The target is a DUF47 family protein from Ignisphaera aggregans.

Target sequence: MFKDFLLKLRGKKGVQGTVDRETMYALYNLLIDVRFDLVEAFYNIARRRLRELYDLYSMTMLKFDKLLQALRRLLDKPIEYGLKRLTDDEVDKFIYILPLELSMTMRSLIQNSKMLKEFSQSTPQHYLKSIINIIDDCIEDVAKYADRILDTYQ

Starting nanobody, numbered sequentially along the chain: EVQLQASGGGFVQPGGSLRLSCAASGSTSNIYYIGWFRQAPGKEREFVSAIKSGGDGESYYADSVKGRFTISRDNSKNTVYLQMNSLRAEDTATYYCAPPASRGYYSYRDYWGQGTQVTVSS

Here is the predicted structure of the unmutated complex.
């Protein structure tokens, strides 16, 4: 299911005028910002020697990075050096651009990614696992909603 | 979505006791854990205790509070309690109900709420 959606997004690379470029650009920038929190949490989990959780989270991180890769190809953007965090105002502007379902899912992804970063230093594994599962569901829904947008504007 | 309201803080002398309350309202069907975090000035927020919302109600504690704090729940009131005994100065902090792991709507900037202040001082 998720893999099929990613292949579909990859197949739309370079189609001029059929992509809501503003929406996909906003989504891409928000996901880049989210990645900072996800990576910090990954490092914290590794430091705590939580091997089973680390392995589970690695699968979620791979899924996230595949989504980013598909969006970068769709937008025809090179890998950018010197990436930095978005300000709160920049996040608000990008969230405002997104259609409702995507906006709501991105708000949930942002919130749970910050929670995972904050909690990863000391919180019990089962609590962290619950947050990771929600993040995973959000990633799948982002891909699904992005795919629907692309289909609407063929 | 779920709203959590923390209350019951106050001033107490070392060795004293307080009971904090975390009242839940709204849709709770996807909540696995409810718990407590705390933040002292100039320090990062840290885990205190958690209890499963369903099943056996298994409880977890940070090492620094084991044996002194007890978490419990009252399902009829949708409320989780933190009984804090043998309080020490280092327990001074703002205490927050932990946000549930959920897809519910929260403000992504202010999901902790106001918390409740506990001050342990002579």
């Amino acid at each position: 299911m998720f893999k099929d959606f990613l292949l579909k997004l990859r197949g739309k690379k370079g189609v001029q005028g059929t992509v809501d470029r503003e929406t996909m650009y906003a989504l891409y920038n928000l996901l880049i910002d989210v990645r900072f929190d996800l990576v910090e949490a990954f490092y914290n989990i590794a430091r705590r020697r939580l091997r089973e959780l680390y392995d589970l989270y690695s699968m979620t991180m791979l899924k996230f990075d595949k989504l980013l890769q598909a969006l970068r190809r769709l937008l025809d953007k090179p890998i950018e050096y010197g990436l930095k965090r978005l300000t709160d105002d920049e996040v608000d502007k990008f969230i405002y651009i997104l259609p409702l379902e995507l906006s709501m899912t991105m708000r949930s992804l942002i919130q749970n990614s910050k929670m995972l970063k904050e909690f990863s230093q000391s919180t019990p594994q089962h609590y962290l696992k619950s947050i990771i599962n929600i993040i995973d569901d959000c990633i799948e829904d982002v891909a699904k909603y992005a795919d629907r947008i692309l289909d609407t504007y063929q | 979505e779920v709203q959590l309201q923390a209350s019951g803080g106050g001033f107490v002398q070392p060795g004293g006791s307080l009971r904090l309350s975390c009242a839940a309202s709204g849709s709770t069907s996807n909540i696995y854990y409810i718990g407590w975090f705390r933040q002292a000035p100039g320090k990062e927020r840290e885990f205190v205790s958690a209890i499963k919302s369903g099943g056996d109600g298994e409880s977890y504690y940070a090492d620094s509070v084991k044996g002194r704090f007890t978490i419990s729940r009252d399902n009829s009131k949708n409320t989780v309690y933190l009984q804090m005994n043998s309080l020490r100065a280092e327990d001074t902090a703002t205490y927050y109900c932990a946000p549930p792991a959920s897809r519910g709507y929260y403000s992504y900037r202010d999901y902790w709420g106001q918390g409740t202040q506990v001050t342990v001082s002579s």

All structures and outcomes here are computed, and nothing said about binding comes from a measurement.

## Trial 1: Tyr111 to Ser

Swapping Tyr111 to Ser in the binder's CDR3 loop gives a predicted loss against the starting design. The tyrosine rests against the target's Gln111 and Met115 and hydrogen bonds to its Glu118. The serine variant cannot be placed reliably on the target, so its contacts are unknown. Serine keeps a hydroxyl but gives up the ring, which suggests that nonpolar bulk matters here. The starting design remains the current lead.

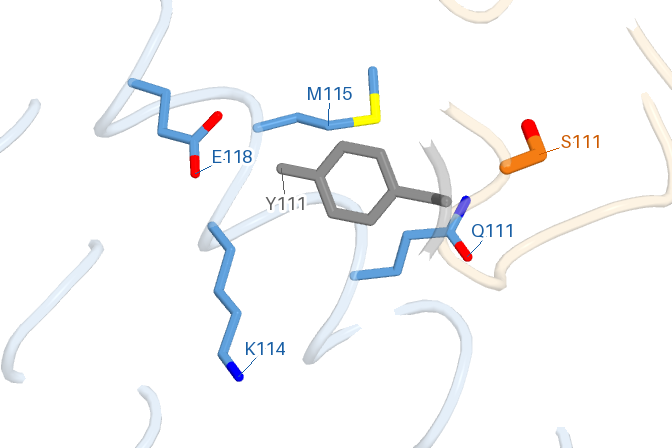
Tyr111 to Ser, overlaid on the earlier pose, with the old side chain gray, the new one orange, and target residues Gln111, Lys114, Met115 and Glu118 blue. Throughout, dashed lines are the polar contacts of just the one model drawn; the discussion ignores those that don't recur across predictions.

## Trial 2: Tyr33 to Met

In CDR1, Tyr33 to Met leaves predicted binding about the same. Tyrosine touches the target's His126 and Tyr127, while methionine keeps only Tyr127. Elsewhere, binder Phe47 gains contact with target Ser122, and binder Ala98 forms a backbone hydrogen bond to target Tyr127. These additions may offset the missing ring. The swap is not kept.

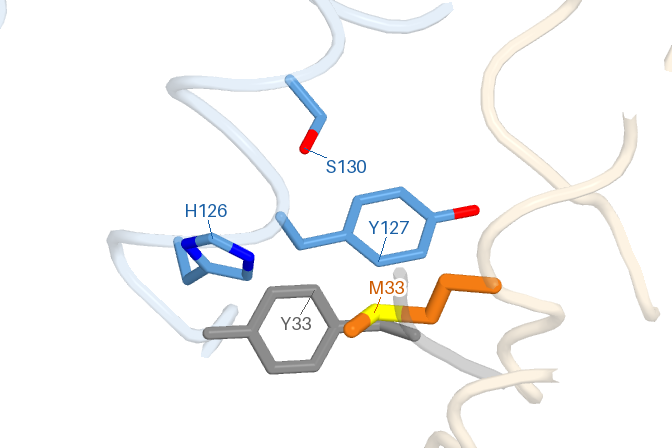
Tyr33 to Met beside target His126, Tyr127 and Ser130.

## Trial 3: Arg103 to Ile

With Arg103 to Ile in CDR3, the design is predicted to bind worse. Arginine lies against the target's Ile134 and Cys138 and forms a salt bridge with its Asp141. No dependable pose emerges for the variant, but a short, uncharged side chain cannot pair with aspartate, a likely reason for the loss. Arg103 stays.

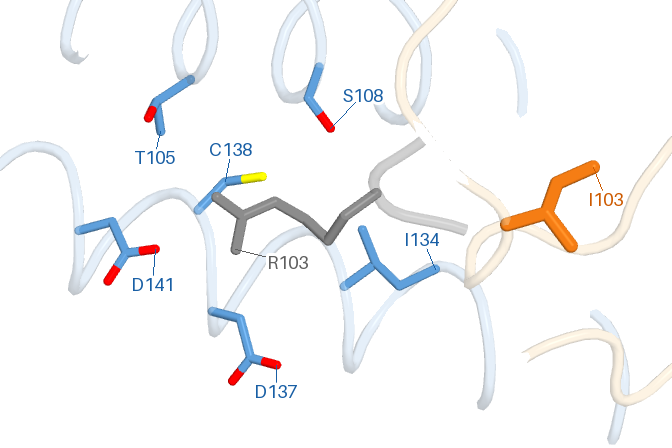
Arg103 to Ile, overlaid on the earlier pose, near target Ile134, Asp137, Cys138 and Asp141.

## Trial 4: Ser107 to Leu

The CDR3 swap Ser107 to Leu is expected to make a weaker binder. Serine only grazes the target's Gln111, and the placement of the leucine variant is uncertain, so the contacts do not explain the result. The current lead is unchanged.

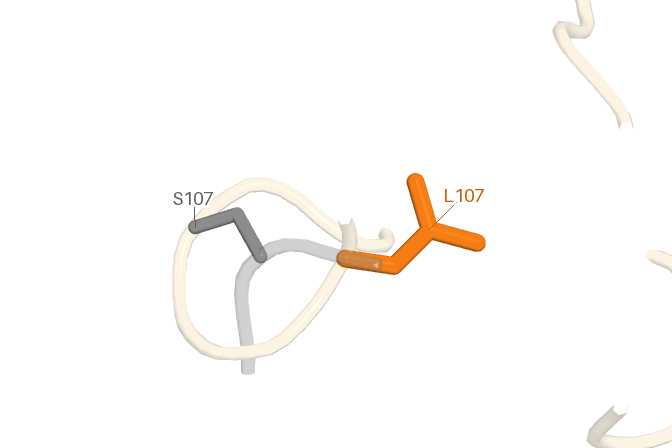
Ser107 to Leu, with no target residue near enough to be drawn.

## Trial 5: Ala101 to Val

Changing Ala101 to Val in CDR3 brings a predicted gain. Alanine sits against Ser130 and Ile131 on a target helix, and valine keeps both while also reaching Tyr127. Its two extra methyl groups probably fill space that alanine leaves open. Farther along the loop, binder Arg109 gains a salt bridge to target Asp89. This variant becomes the current lead.

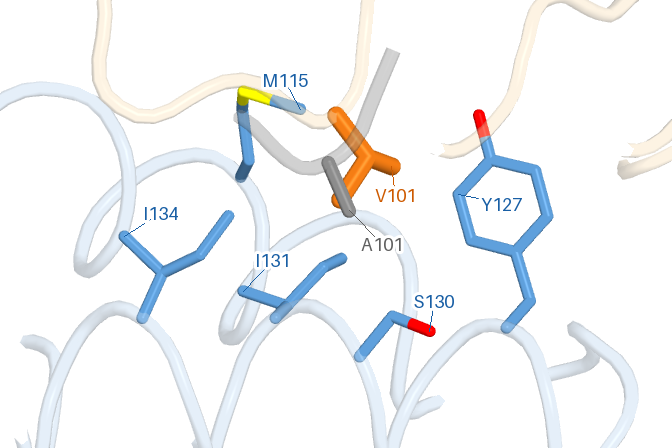
Ala101 to Val among target Met115, Tyr127, Ser130, Ile131 and Ile134.

## Trial 6: Tyr111 to Ile

The design carrying Tyr111 to Ile is predicted to bind better. In the current lead, this CDR3 tyrosine contacts the target's Lys114 and hydrogen bonds to its Glu118. Isoleucine gives up that bond but nestles against target Gln111, Lys114 and Met115. Taken with the serine trial, this suggests that nonpolar packing counts for more here than a hydroxyl.

Other contacts adjust too. Binder Pro99 meets target Phe119, binder Tyr108 meets target Ile95, and binder Arg109 makes a backbone hydrogen bond to target Lys114, while binder Tyr60 leaves target His126. Ile111 joins Val101 in the current lead.

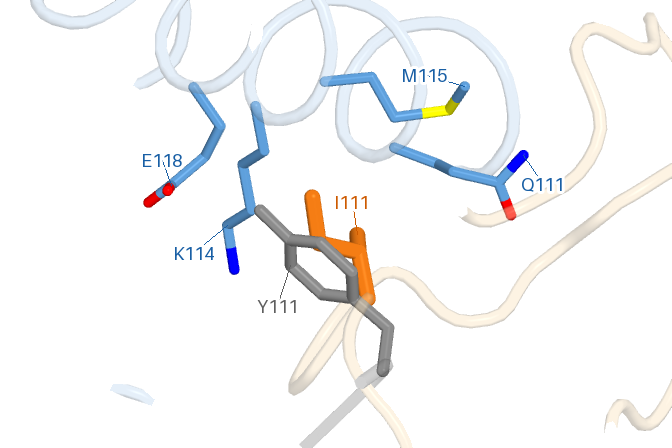
Tyr111 to Ile with target Gln111, Lys114, Met115 and Glu118.

## Trial 7: Val101 to Tyr

Val101 to Tyr produces a large predicted loss. Valine fits against the target's Tyr127, Ser130 and Ile131, whereas the tyrosine variant has no trustworthy pose. A reasonable inference is that the space between CDR3 and this helix admits a small branched side chain but not an aromatic ring. Val101 is retained.

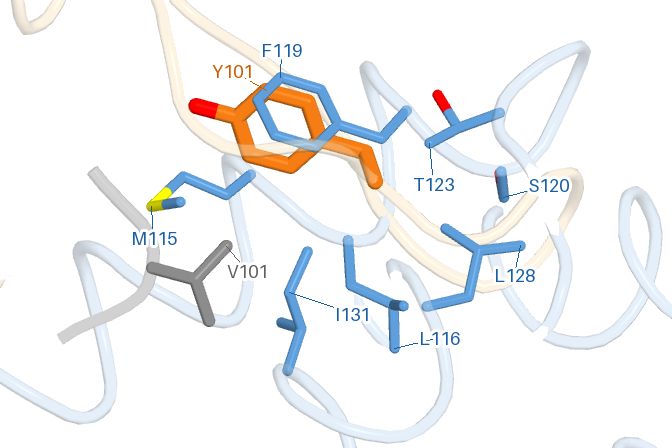
Val101 to Tyr, overlaid on the earlier pose, with target residues including Met115, Phe119, Leu128 and Ile131.

## Trial 8: Arg103 to Ile on a new background

Repeated on the current lead, Arg103 to Ile is again expected to weaken binding. Here arginine makes a backbone hydrogen bond to target Ser108, touches Cys138 and pairs with Asp141. Isoleucine holds no consistent contact with the target, and binder Tyr108 also loses target Ile95. Both trials point to a need for arginine's reach or charge, though they do not separate the two. The swap is dropped.

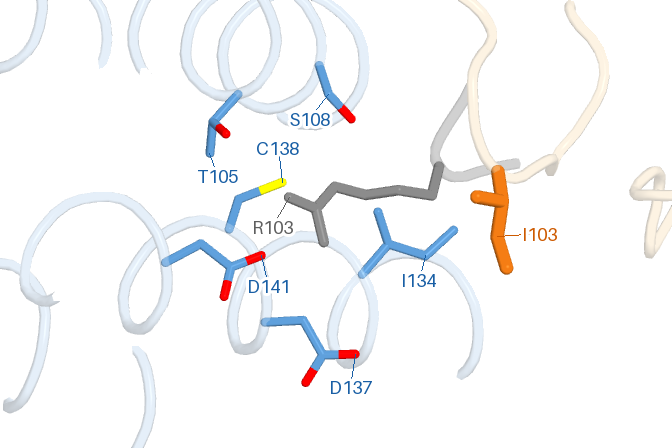
Arg103 to Ile near target Ser108, Asp137, Cys138 and Asp141.

## Trial 9: Pro100 to Leu

Pro100 to Leu, also in CDR3, is expected to give a stronger binder. Proline scarcely reaches the target's Met115, while leucine lies against two target aromatic rings, Phe119 and Tyr127. Covering these rings with a nonpolar side chain plausibly helps, and removing proline may also let the backbone settle differently.

Binder Tyr60 picks up target His126 and Tyr127, and binder Arg103 gains a salt bridge to target Asp137. In exchange, binder Tyr33 loses target His126 and Ser130, and binder Pro99 loses target Met115. The current lead now carries Leu100, Val101 and Ile111.

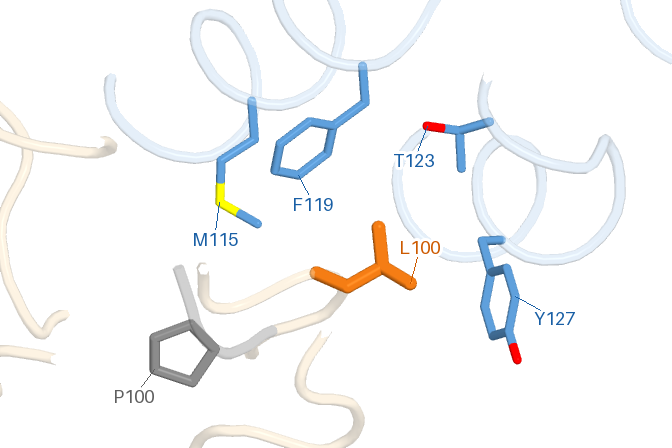
Pro100 to Leu, with the old binder overlaid on the new pose, beside target Met115, Phe119, Thr123 and Tyr127.

## Trial 10: Ser107 to Leu on a new background

This time Ser107 to Leu is predicted to bind far worse. In the current lead, serine makes a backbone hydrogen bond to target Gln111, which leucine merely brushes. The binder shifts, and although its Ile111 gains contact with target Gln111, its Tyr60 leaves target Tyr127. Hydrogen bonds from binder Tyr108 to target Asp92 and from binder Trp112 to target Glu118 also disappear. The bulkier residue may disturb the shape of the loop, and Ser107 stays.

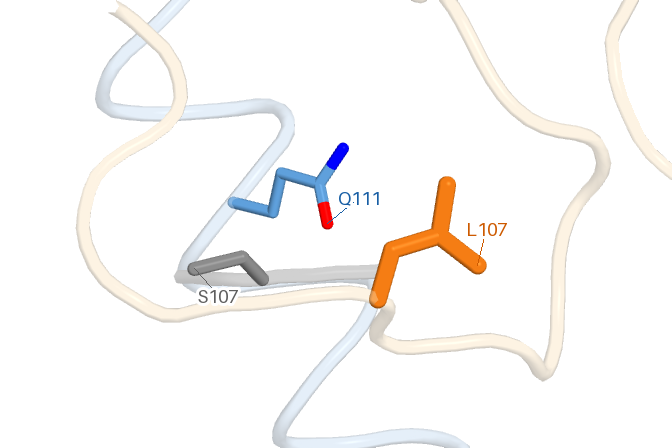
Ser107 to Leu next to target Gln111.

## Trial 11: Arg109 to Tyr

Swapping Arg109 to Tyr in CDR3 causes a large predicted loss. Arginine contacts the target's Asp88 and forms a salt bridge with its Asp92. Tyrosine touches both, hydrogen bonding to Asp92 and to the backbone of Asp88, yet these neutral bonds seem a poor substitute for a positive charge at an acidic patch.

The pose also moves. Binder Leu100 trades target Phe119 for Ser130, Ile131 and Ile134, binder Phe47 loses its backbone hydrogen bond to target Ser122, and binder Tyr60 loses target Tyr127. The current lead keeps Arg109.

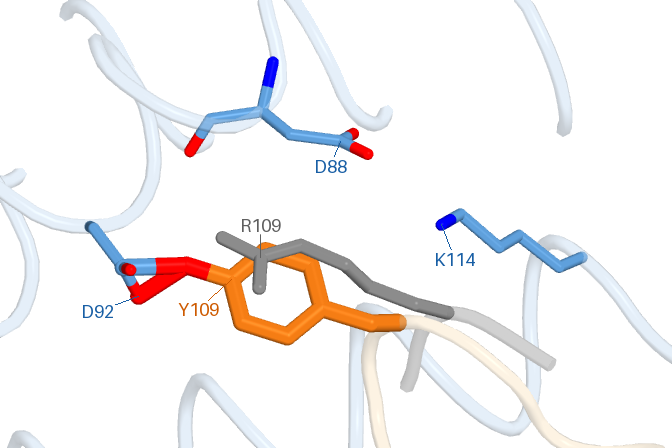
Arg109 to Tyr with target Asp88, Asp92 and Lys114.

## Trial 12: Ala50 to Asp

With Ala50 to Asp in CDR2, the design is expected to be a much weaker binder. Alanine sits against the target's Tyr127. Aspartate keeps that contact and adds a hydrogen bond to target His126, but the binder is displaced. Its Phe47 and Tyr60 both leave Tyr127, and the backbone bond from Phe47 to target Ser122 breaks.

New contacts from binder Tyr33, Phe37 and Leu100 to target His126, Tyr127 and Ser130, respectively, do not compensate. Pressing a carboxylate against an aromatic ring probably costs too much in lost hydration. The swap is discarded.

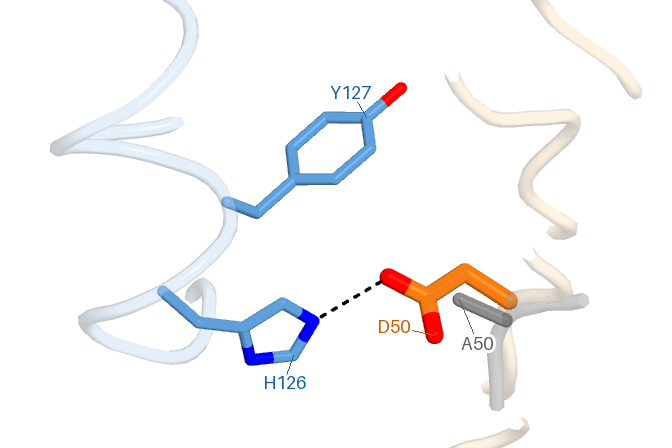
Ala50 to Asp beside target His126 and Tyr127.

## Trial 13: Val101 to Ala

Returning Val101 to Ala gives a large predicted loss. Valine touches target Tyr127 and Ser130, whereas alanine touches Ser130 and Ile131. The variant gains contact between binder Pro99 and target Met115, plus a salt bridge from binder Arg109 to target Asp89. That bridge also appears in trial 5, so reaching Tyr127 is the likelier source of valine's advantage. Val101 remains.

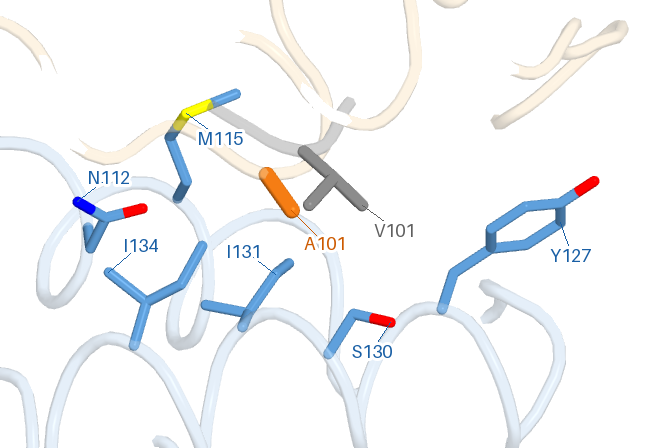
Val101 to Ala with target residues including Tyr127, Ser130 and Ile131.

## Trial 14: Tyr108 to Asn

Tyr108 to Asn in CDR3 makes little difference to predicted binding. Tyrosine lies against the target's Val91 and Ile110, hydrogen bonds to its Asp92 and makes a backbone hydrogen bond to its Lys114. Asparagine has no lasting contact, so the contacts do not account for this tolerance. A residue can look well connected and still be replaceable. The current lead keeps Tyr108.

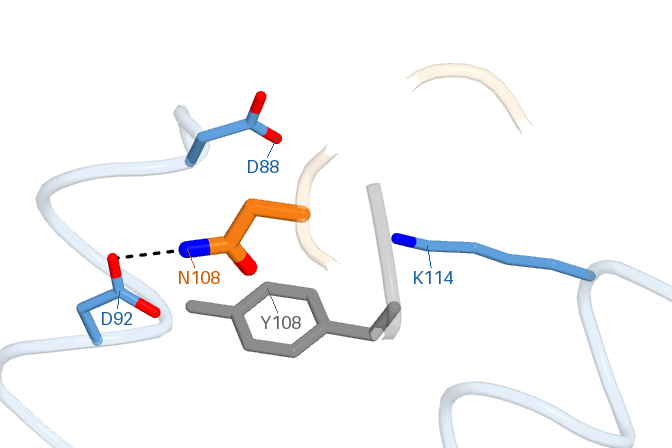
Tyr108 to Asn, with the old binder overlaid on the new pose, near target Asp88, Asp92 and Lys114.

## Trial 15: Tyr106 to Arg

After the CDR3 swap Tyr106 to Arg, the design is predicted to bind much worse. Both residues make a backbone hydrogen bond to target Gln111, but the neighboring binder Ser107 loses its own. This small change hardly explains so large an effect, though the ring may help hold the loop in shape. The swap is not adopted.

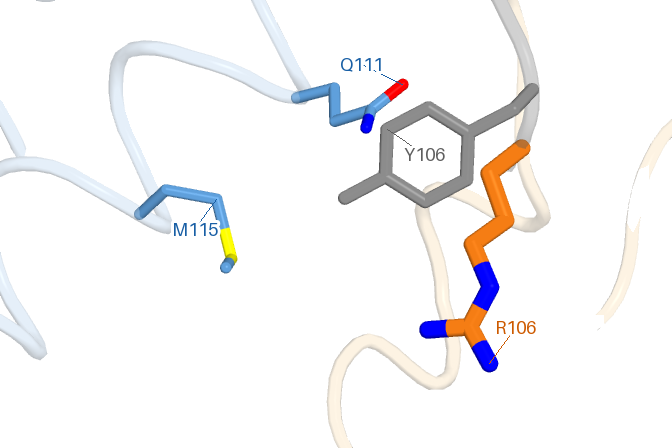
Tyr106 to Arg beside target Gln111 and Met115.

## What the predictions favor

The best design is the lead from trial 9, combining Pro100 to Leu, Ala101 to Val and Tyr111 to Ile. It is predicted to bind far better than the starting nanobody, with moderate confidence in its modelled interface.

Final sequence: EVQLQASGGGFVQPGGSLRLSCAASGSTSNIYYIGWFRQAPGKEREFVSAIKSGGDGESYYADSVKGRFTISRDNSKNTVYLQMNSLRAEDTATYYCAPLVSRGYYSYRDIWGQGTQVTVSS

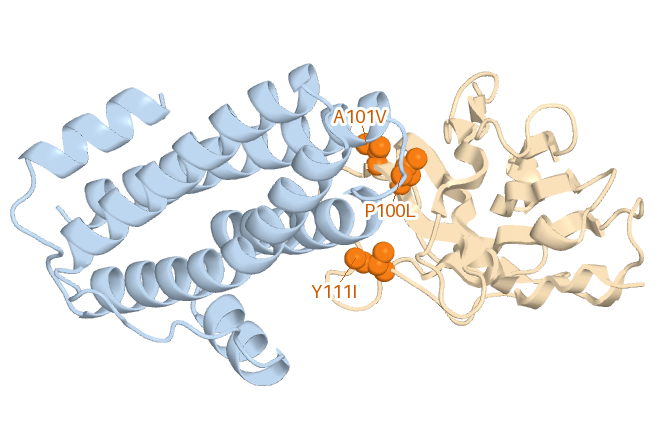
The final complex, with the target pale blue, the binder pale orange, and side chains that differ from the start as orange spheres.

The predictions favor aliphatic CDR3 side chains against the target's Met115, Phe119 and Tyr127: leucine at binder position 100, valine at 101 and isoleucine at 111. Size appears especially important at 101, where alanine seems too small and tyrosine too large. Binder Tyr33, Phe37, Phe47, Tyr60 and Trp112 add aromatic contacts around this patch, although only Tyr33 is varied, and it tolerates methionine.

Toward the acidic edges, the predictions favor long, positive side chains, with binder Arg103 facing target Asp137 or Asp141 and binder Arg109 facing target Asp88 and Asp92. They also favor keeping binder Ala50 against target Tyr127, and binder Tyr106 and Ser107 beside target Gln111, while position 108 accepts asparagine. The swaps to avoid are those that neutralize either arginine, put aspartate at 50, arginine at 106 or leucine at 107, or shrink 111 to serine.